User: The target is a TnsA endonuclease N-terminal domain-containing protein from the Terrabacteria group, and the binder is a 68-residue minibinder.

Target sequence: MRRRKEGDFTMMSPSEFEEWAARLNLTEEAKSEIQRIRQSPPSRRVGGGRNNVSGRYSSKKMGATIQFESHKVELPAIYMMEFNDNILEYYDQPPQIKVNYFQSKKDENRKMAYWYTADFFVIEKERAYWVEWKTEEELIKKSQDKPDRYFRKNGRWEFAPGKNYATQFDLDFLVRSNSEIMDTST

Starting design: QVEDVSFQEFADHLLSRVKEKGESDKLNEAFKFIMRVEEELLKSPGKIPVVNVGGVEYRFRLPKEESQ

Structure prediction before any mutation:
């Protein structure tokens, strides 16, 4: 006997979204940002500089096809999100966000801005966040090249421009690496 | 016991079984295992690997589009 009906995805109905947002005490600005993301198709990379690895995952949770470009990083991330009951919804390549950072040149700091696309936007039972997935090697290099933007803090990777953007909505921005999935040795 | 599967069908089935058995602490090991299997499938597209895990035998589907 089946317990659930057809289309067993967990996406929130309009009333469930309102209840979820109220429970988290989200502002109207935060709710609007999240709904914009939920209603947008995935952003695409312009120029197609990386055409050598791509794929599609048919998500039961989302009732939709999820795109990915990295079998080593993004695909395992998709499986983790698909099979984690705390994750209600996840959106690949959410709309770009305008992020700020300071560019250091010979002790002079300049405020810079650019459009940034995270890998996913994730809605959990108790929070929502943008997330960037990269290899540990990529993150180490980025932190050496751009230590004001990428760094470790309290044992976690941070992307300060993304974190600052998310904070205006009382949301989060996470940076995760493949080392969080992989066994260290043996 | 599960024949003619795609990689995603295999992965979904295995991960669902691990989760249904209440073995959530083993989900990370299952993630690592399926990623190793995918790597092998990508390296050897002309071979049909058979994978035995958790008392279940999976037989993978041959690549279908071989015409050029």
């Amino acid at each position: 006997m089946r317990r659930r009906k057809e289309g067993d995805f967990t996406m929130m109905s309009p009333s469930e979204f309102e209840e979820w947002a109220a429970r988290l005490n989200l502002t109207e600005e935060a709710k609007s940002e999240i709904q914009r993301i939920r209603q947008s198709p995935p952003s695409r990379r312009v120029g197609g500089g990386r055409n050598n690895v791509s794929g599609r995952y048919s998500s039961k949770k989302m009732g939709a096809t999820i795109q990915f470009e990295s079998h080593k990083v993004e695909l395992p991330a998709i499986y983790m999100m698909e099979f984690n009951d705390n994750i209600l919804e996840y959106y690949d390549q959410p709309p770009q966000i305008k992020v700020n950072y300071f560019q250091s040149k010979k002790d002079e700091n300049r405020k810079m801005a650019y459009w940034y696309t995270a890998d996913f936007f994730v809605i959990e039972k108790e929070r929502a966040y943008w997330v960037e997935w990269k290899t540990e090697e990529e993150l180490i290099k980025k932190s050496q090249d751009k230590p004001d933007r990428y760094f470790r803090k309290n044992g976690r990777w941070e992307f300060a421009p993304g974190k600052n953007y998310a904070t205006q909505f009382d949301l989060d921005f996470l940076v995760r690496s493949n080392s969080e999935i992989m066994d260290t040795s043996t | 016991q599960v024949e003619d599967v795609s990689f995603q069908e295999f992965a979904d089935h295995l991960l669902s079984r691990v989760k249904e058995k209440g073995e959530s602490d083993k989900l990370n090991e299952a993630f690592k295992f399926i990623m190793r299997v995918e790597e092998e499938l990508l390296k050897s597209p002309g071979k049909i690997p058979v994978v035995n895990v958790g008392g279940v035998e999976y037989r993978f589907r041959l690549p279908k589009e071989e015409s050029q």

How does this design sit on the target?

Reply: The structures and the effects on binding are all computed, not measured. Two binder helices form the interface. On the first, Phe7, Ala11 and Leu15 rest against target Tyr79, Gln8 and Asp12 hydrogen-bond to the target's Ser58 backbone and Tyr57 respectively, and Lys19 pairs with target Asp85. On the second, Phe31, Ile34 and Met35 cover target Leu75, Pro76, Tyr79 and Met80. Lys32 reaches target Met182 and Asp183, while Glu38 and Leu42 meet target His71. I'll call the best design so far the template.

User: Do Ser16→Gln, Leu27→Asp, Lys32→Ile and Glu38→Asp together strengthen the binder's hold?

Reply: No, predicted binding gets much weaker, and the variant has no reliable placement. Ile32 cannot keep lysine's salt bridge to target Asp183, and Asp27 puts a charge near target Phe83. Either could hurt, but the replacements cannot be judged separately here.

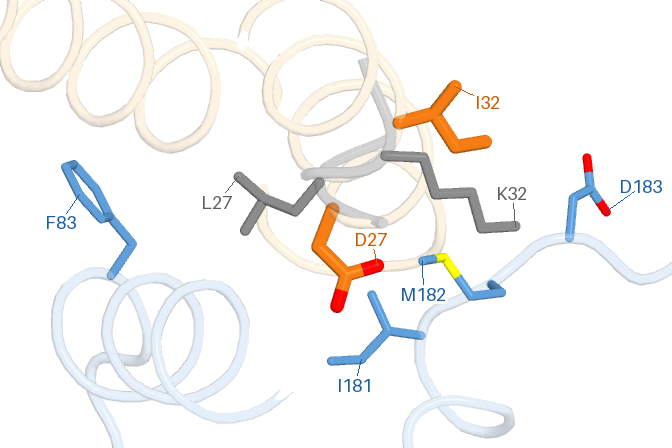
Lys32→Ile and Leu27→Asp, laid onto the template's pose near target Phe83, Met182 and Asp183, with old side chains gray, new ones orange and target residues blue. Each close-up shows one of several predicted models, with close polar atoms joined by dashes; the text counts only contacts that most of the models share.

User: Which direction does affinity move with Glu38→Asp alone?

Reply: Upward, in the prediction. Like glutamate, Asp38 hydrogen-bonds to target His71 and lies against it, and binder Met35 now also reaches target Met182. The shorter acid may let the second helix settle closer while keeping that bond. This variant becomes the template.

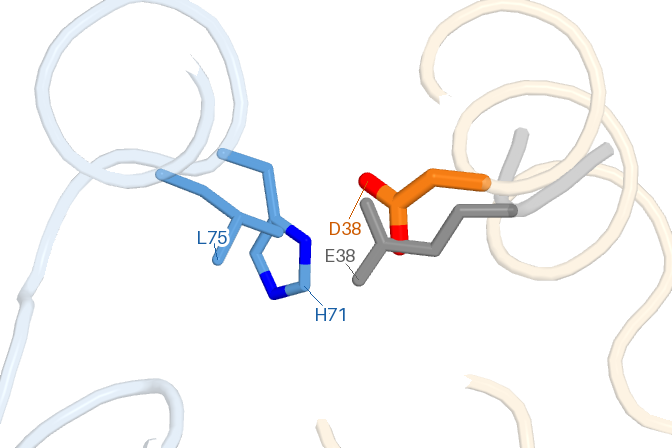
Glu38→Asp beside target His71 and Leu75.

User: True or false: a variant with Phe7→Ser, Gln8→Ile, Phe31→Asp and Asp38→Glu would outperform the template.

Reply: False, it is expected to do far worse, with no dependable binding pose. Both phenylalanines lie against target Tyr79 in the template, and Phe31 also meets Met80 and Ile181. Charging that greasy patch is a plausible cause, though the other replacements may contribute.

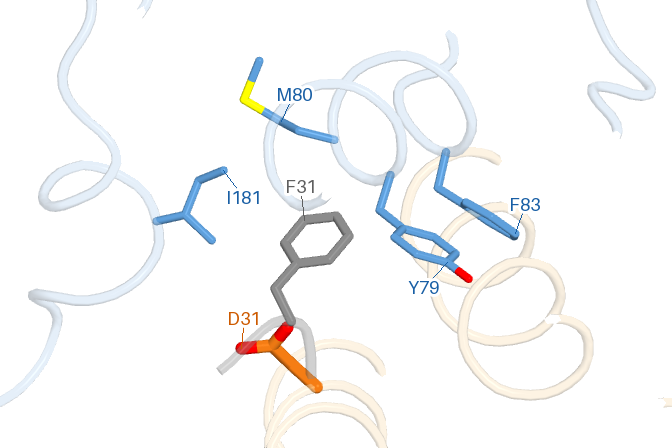
Phe31→Asp, laid onto the template's pose among target Tyr79, Met80, Phe83 and Ile181.

User: What do Asp12→Tyr, Glu23→Lys, Lys32→Arg and Leu42→Lys do to binding?

Reply: They weaken predicted binding sharply and leave the pose uncertain. In the template, Asp12 hydrogen-bonds to target Tyr57, Lys32 to target Thr184, and Leu42 leans on target His71. Glu23 sits in a loop without lasting contact. The interface replacements are the likelier causes, but none is isolated.

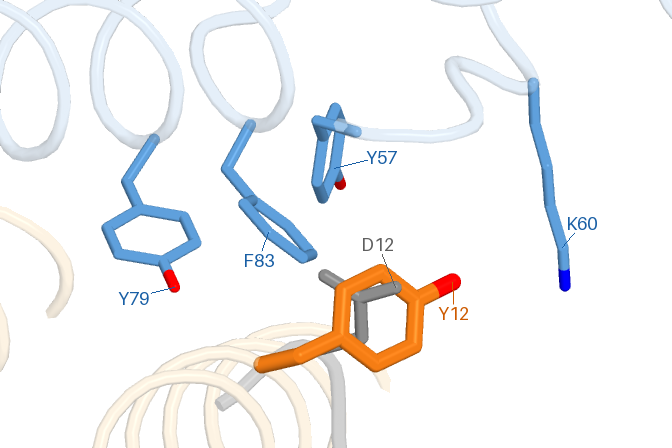
Asp12→Tyr near target Tyr57, Lys60, Tyr79 and Phe83.

User: Does Asp12→Tyr by itself tighten the hold?

Reply: No, modelled binding gets much weaker, again without a trustworthy pose. Asp12, on the first helix, bonds to target Tyr57 while touching Phe83. A ring might seem suited to such aromatic neighbors, but it apparently cannot substitute for the small carboxylate's hydrogen bond.

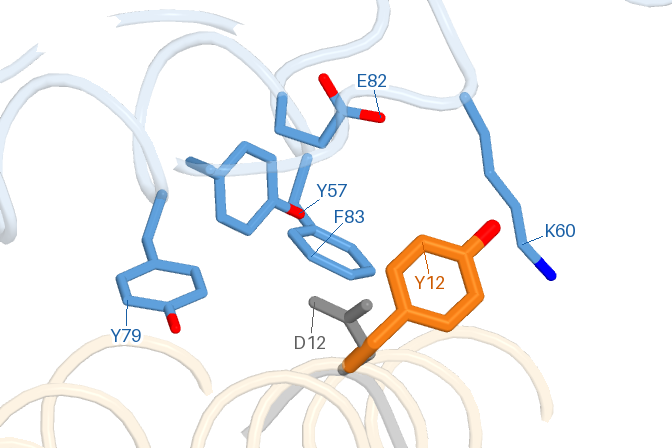
Asp12→Tyr with target Tyr57, Lys60, Tyr79, Glu82 and Phe83.

User: Which way does affinity go with Phe7→Leu?

Reply: Downward, as computed. Phe7 lies against target Tyr79, whereas Leu7 only grazes it. Binder Met35 picks up contact with that tyrosine, but this does not seem to make up for the loss of the broad ring.

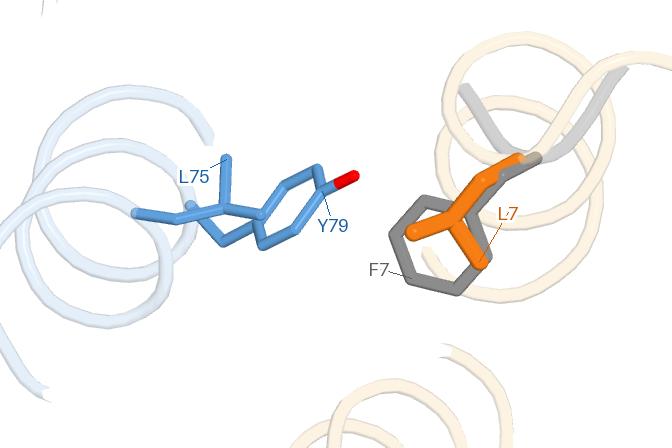
Phe7→Leu next to target Leu75 and Tyr79.

User: True or false: Met35→Asn would beat the template.

Reply: False, it is predicted to underperform. Met35 spans target Leu75, Pro76 and Met182, while Asn35 just brushes His71 and Pro76. Binder Ile34 also loses contact with target Tyr79. A short polar amide is probably a poor filler for this nonpolar surface.

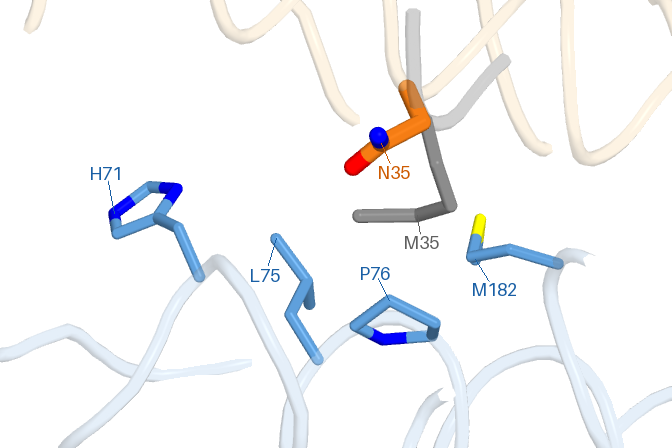
Met35→Asn among target His71, Leu75, Pro76 and Met182.

User: What does Lys19→Met do?

Reply: It greatly weakens predicted binding, and no convincing pose remains. Lys19, on the first helix, forms a salt bridge with Asp85 in a target loop. Methionine has similar reach but no charge, which suggests that the charge pair is what matters.

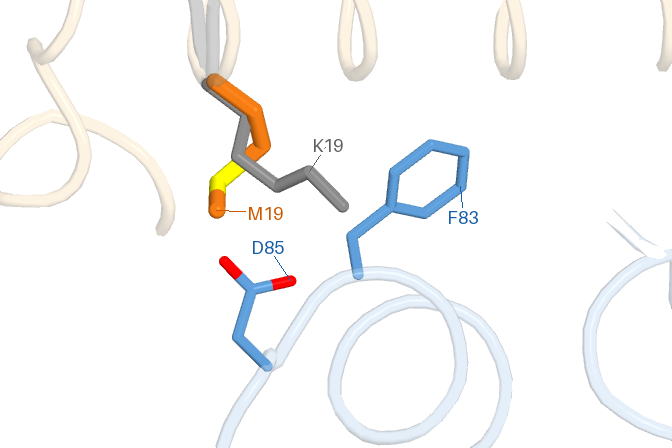
Lys19→Met near target Phe83 and Asp85.

User: Do Ile34→Thr, Met35→Leu, Asp38→Ala and Leu42→Met improve the grip?

Reply: No, the computed grip is far weaker, and the binder's position is unresolved. These replacements alter the second helix's contacts with target His71, Leu75, Pro76, Tyr79 and Met182 all at once. Alanine cannot keep the side-chain hydrogen bond to His71, and threonine offers Tyr79 less nonpolar surface, but their shares of the loss are unknown.

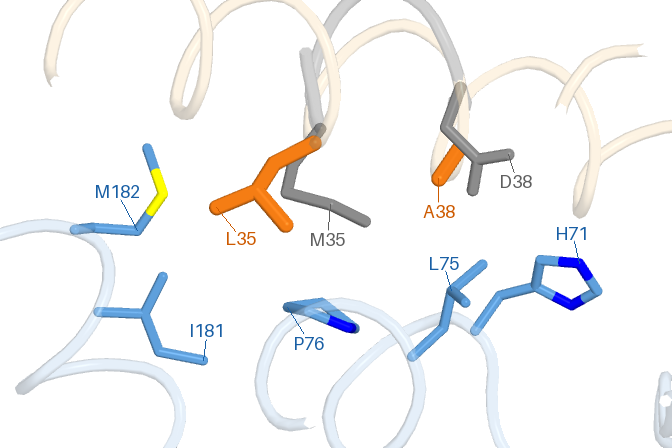
Met35→Leu and Asp38→Ala with target His71, Leu75, Pro76 and Met182.

User: Where does affinity move with Lys32→Arg alone?

Reply: Predicted affinity rises. Lys32 touches and hydrogen-bonds to target Thr184, whereas Arg32 lies against Ile181 and Met182. Arginine keeps the positive charge, and its longer side chain and flat tip may cover the end of that target helix better. The replacement is carried into the template.

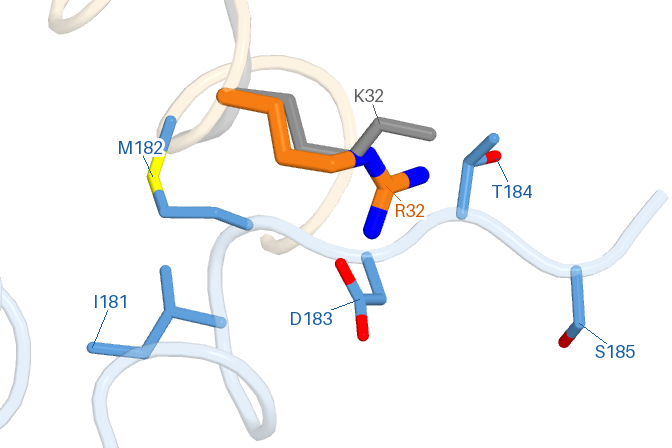
Lys32→Arg beside target residues Ile181 through Ser185.

User: True or false: with Arg32 in place, Asp12→Tyr would outperform the template.

Reply: False, it is predicted to fall far short, with no credible pose. Arg32 is on the other helix and apparently cannot compensate for removing the aspartate that bonds to target Tyr57.

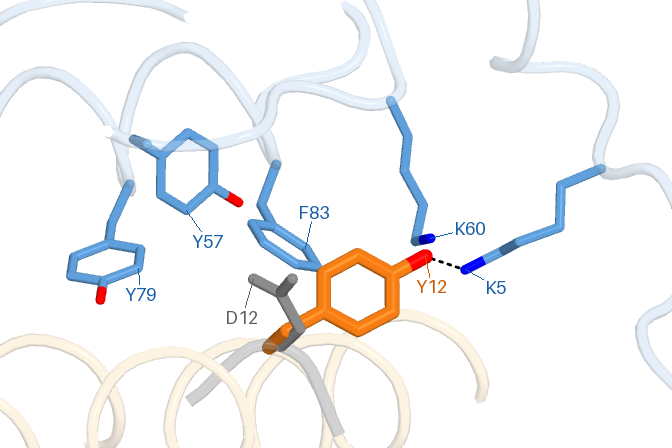
Asp12→Tyr with target Lys5, Tyr57, Lys60, Tyr79 and Phe83.

User: What does Leu42→Lys do on its own?

Reply: It weakens modelled binding severely, leaving no settled pose. Leu42 gives target His71 a nonpolar surface to rest on. A positive charge may be unwelcome beside that ring, or may compete for nearby binder Asp38, although the contacts cannot establish either explanation.

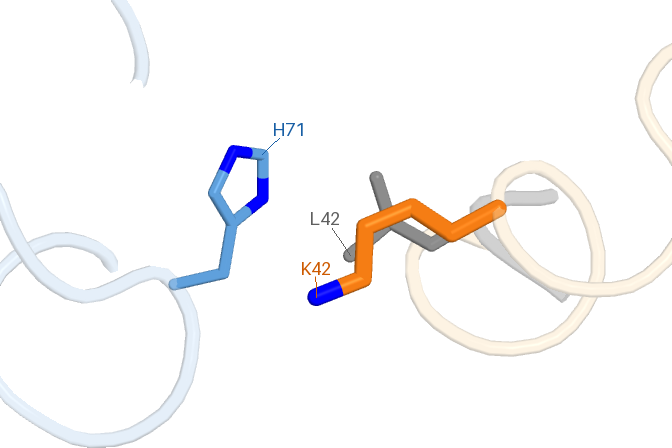
Leu42→Lys beside target His71.

User: Do Leu27→Met, Phe31→Ile, Arg36→Lys and Gly46→Glu strengthen the hold?

Reply: Yes, predicted binding strengthens. Met27 rests firmly on target Phe83, which leucine only skims. Ile31 keeps target Tyr79 and Met80, trading Phe83 for Pro76 and Ile181. Binder Asn28 gains a hydrogen bond to the target's Glu180 backbone and contact with Ile181, and Asp12 now also presses against Tyr57. Meanwhile, binder Phe7 loses target Tyr79, and Lys19 loses a contact with Phe83.

Positions 36 and 46 have no lasting target contact before or after, so repacking at 27 and 31 is the likely explanation, though no replacement is isolated. All four enter the template.

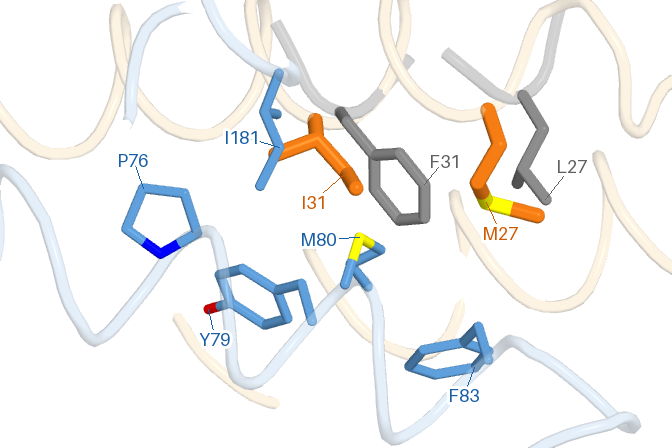
Phe31→Ile and Leu27→Met against target Pro76, Tyr79, Met80, Phe83 and Ile181.

User: Which direction does affinity take with Ile31→Ala?

Reply: Downward, by the prediction. Ile31 nestles among target Pro76, Tyr79, Met80 and Ile181, while alanine scarcely reaches Met80 and Ile181. Binder Met27 also loses target Phe83. A lone methyl group probably leaves this hydrophobic hollow underfilled.

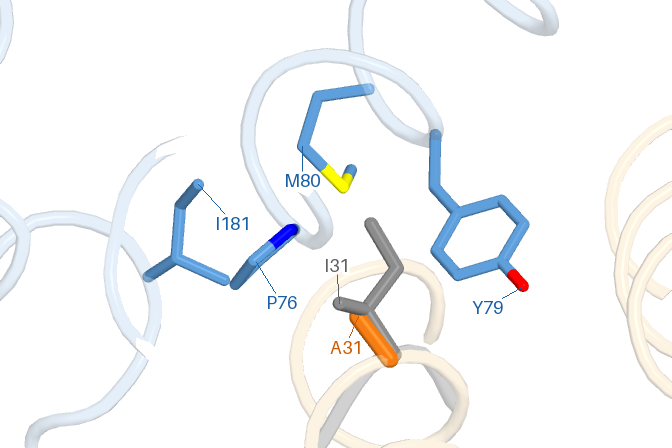
Ile31→Ala among target Pro76, Tyr79, Met80 and Ile181.

User: True or false: Gln8→His, Asp12→Tyr, Val18→Ile and Asp38→Glu together would outperform the template.

Reply: False, the variant is expected to underperform, though it keeps a pose. His8 still touches target Tyr57 and Ser58 but lacks glutamine's bond to the Ser58 backbone. Tyr12 lies against target Lys60 and Phe83, giving up Tyr57. Glu38 keeps the bond to target His71, but binder Leu42 loses contact there, while Lys19 regains target Phe83. Position 18 stays out of steady contact. The lost hydrogen bonds may explain the decline, but the effects cannot be separated.

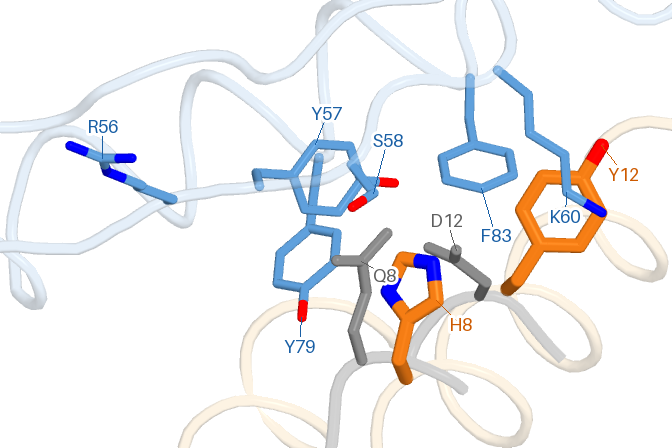
Asp12→Tyr and Gln8→His near target Tyr57, Ser58, Lys60 and Phe83.

User: Which design is best overall?

Reply: The template carrying Leu27→Met, Phe31→Ile, Lys32→Arg, Arg36→Lys, Glu38→Asp and Gly46→Glu. It is predicted to bind far better than the starting design, and its interface is modelled with confidence.

Final design: QVEDVSFQEFADHLLSRVKEKGESDKMNEAIRFIMKVDEELLKSPEKIPVVNVGGVEYRFRLPKEESQ

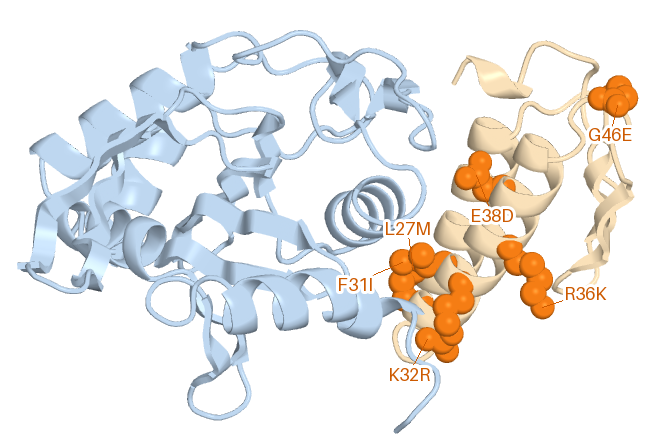
The whole final complex, with the target pale blue, the binder pale orange and side chains that differ from the start as orange spheres.

User: So what does this target want from a binder?

Reply: The predictions favor a well-filled hydrophobic center with polar anchors around it. Binder Ala11, Leu15, Met27, Ile31, Ile34 and Met35 cover the target helix running through Leu75, Pro76, Tyr79, Met80 and Phe83. Position 31 suits a substantial nonpolar side chain, and 35 a long one such as methionine. Phenylalanine is preferred to leucine at 7, although its contact with Tyr79 is absent from the final model.

Around that center, the predictions favor Asp12 bonding to target Tyr57, Lys19 pairing with target Asp85, and the short acid Asp38 beside nonpolar Leu42 at target His71. Arginine is preferred to lysine at 32, where in the final model it hydrogen-bonds to the backbone of target Ile181 and Asp183. Binder Gln8 and Asn28 also bond to the target's backbone, though neither is tested alone.

The changes to avoid, on these predictions, are shrinking the central side chains as far as Ala31 or polar Asn35, putting tyrosine at 12, removing the charge at 19, and placing lysine at 42.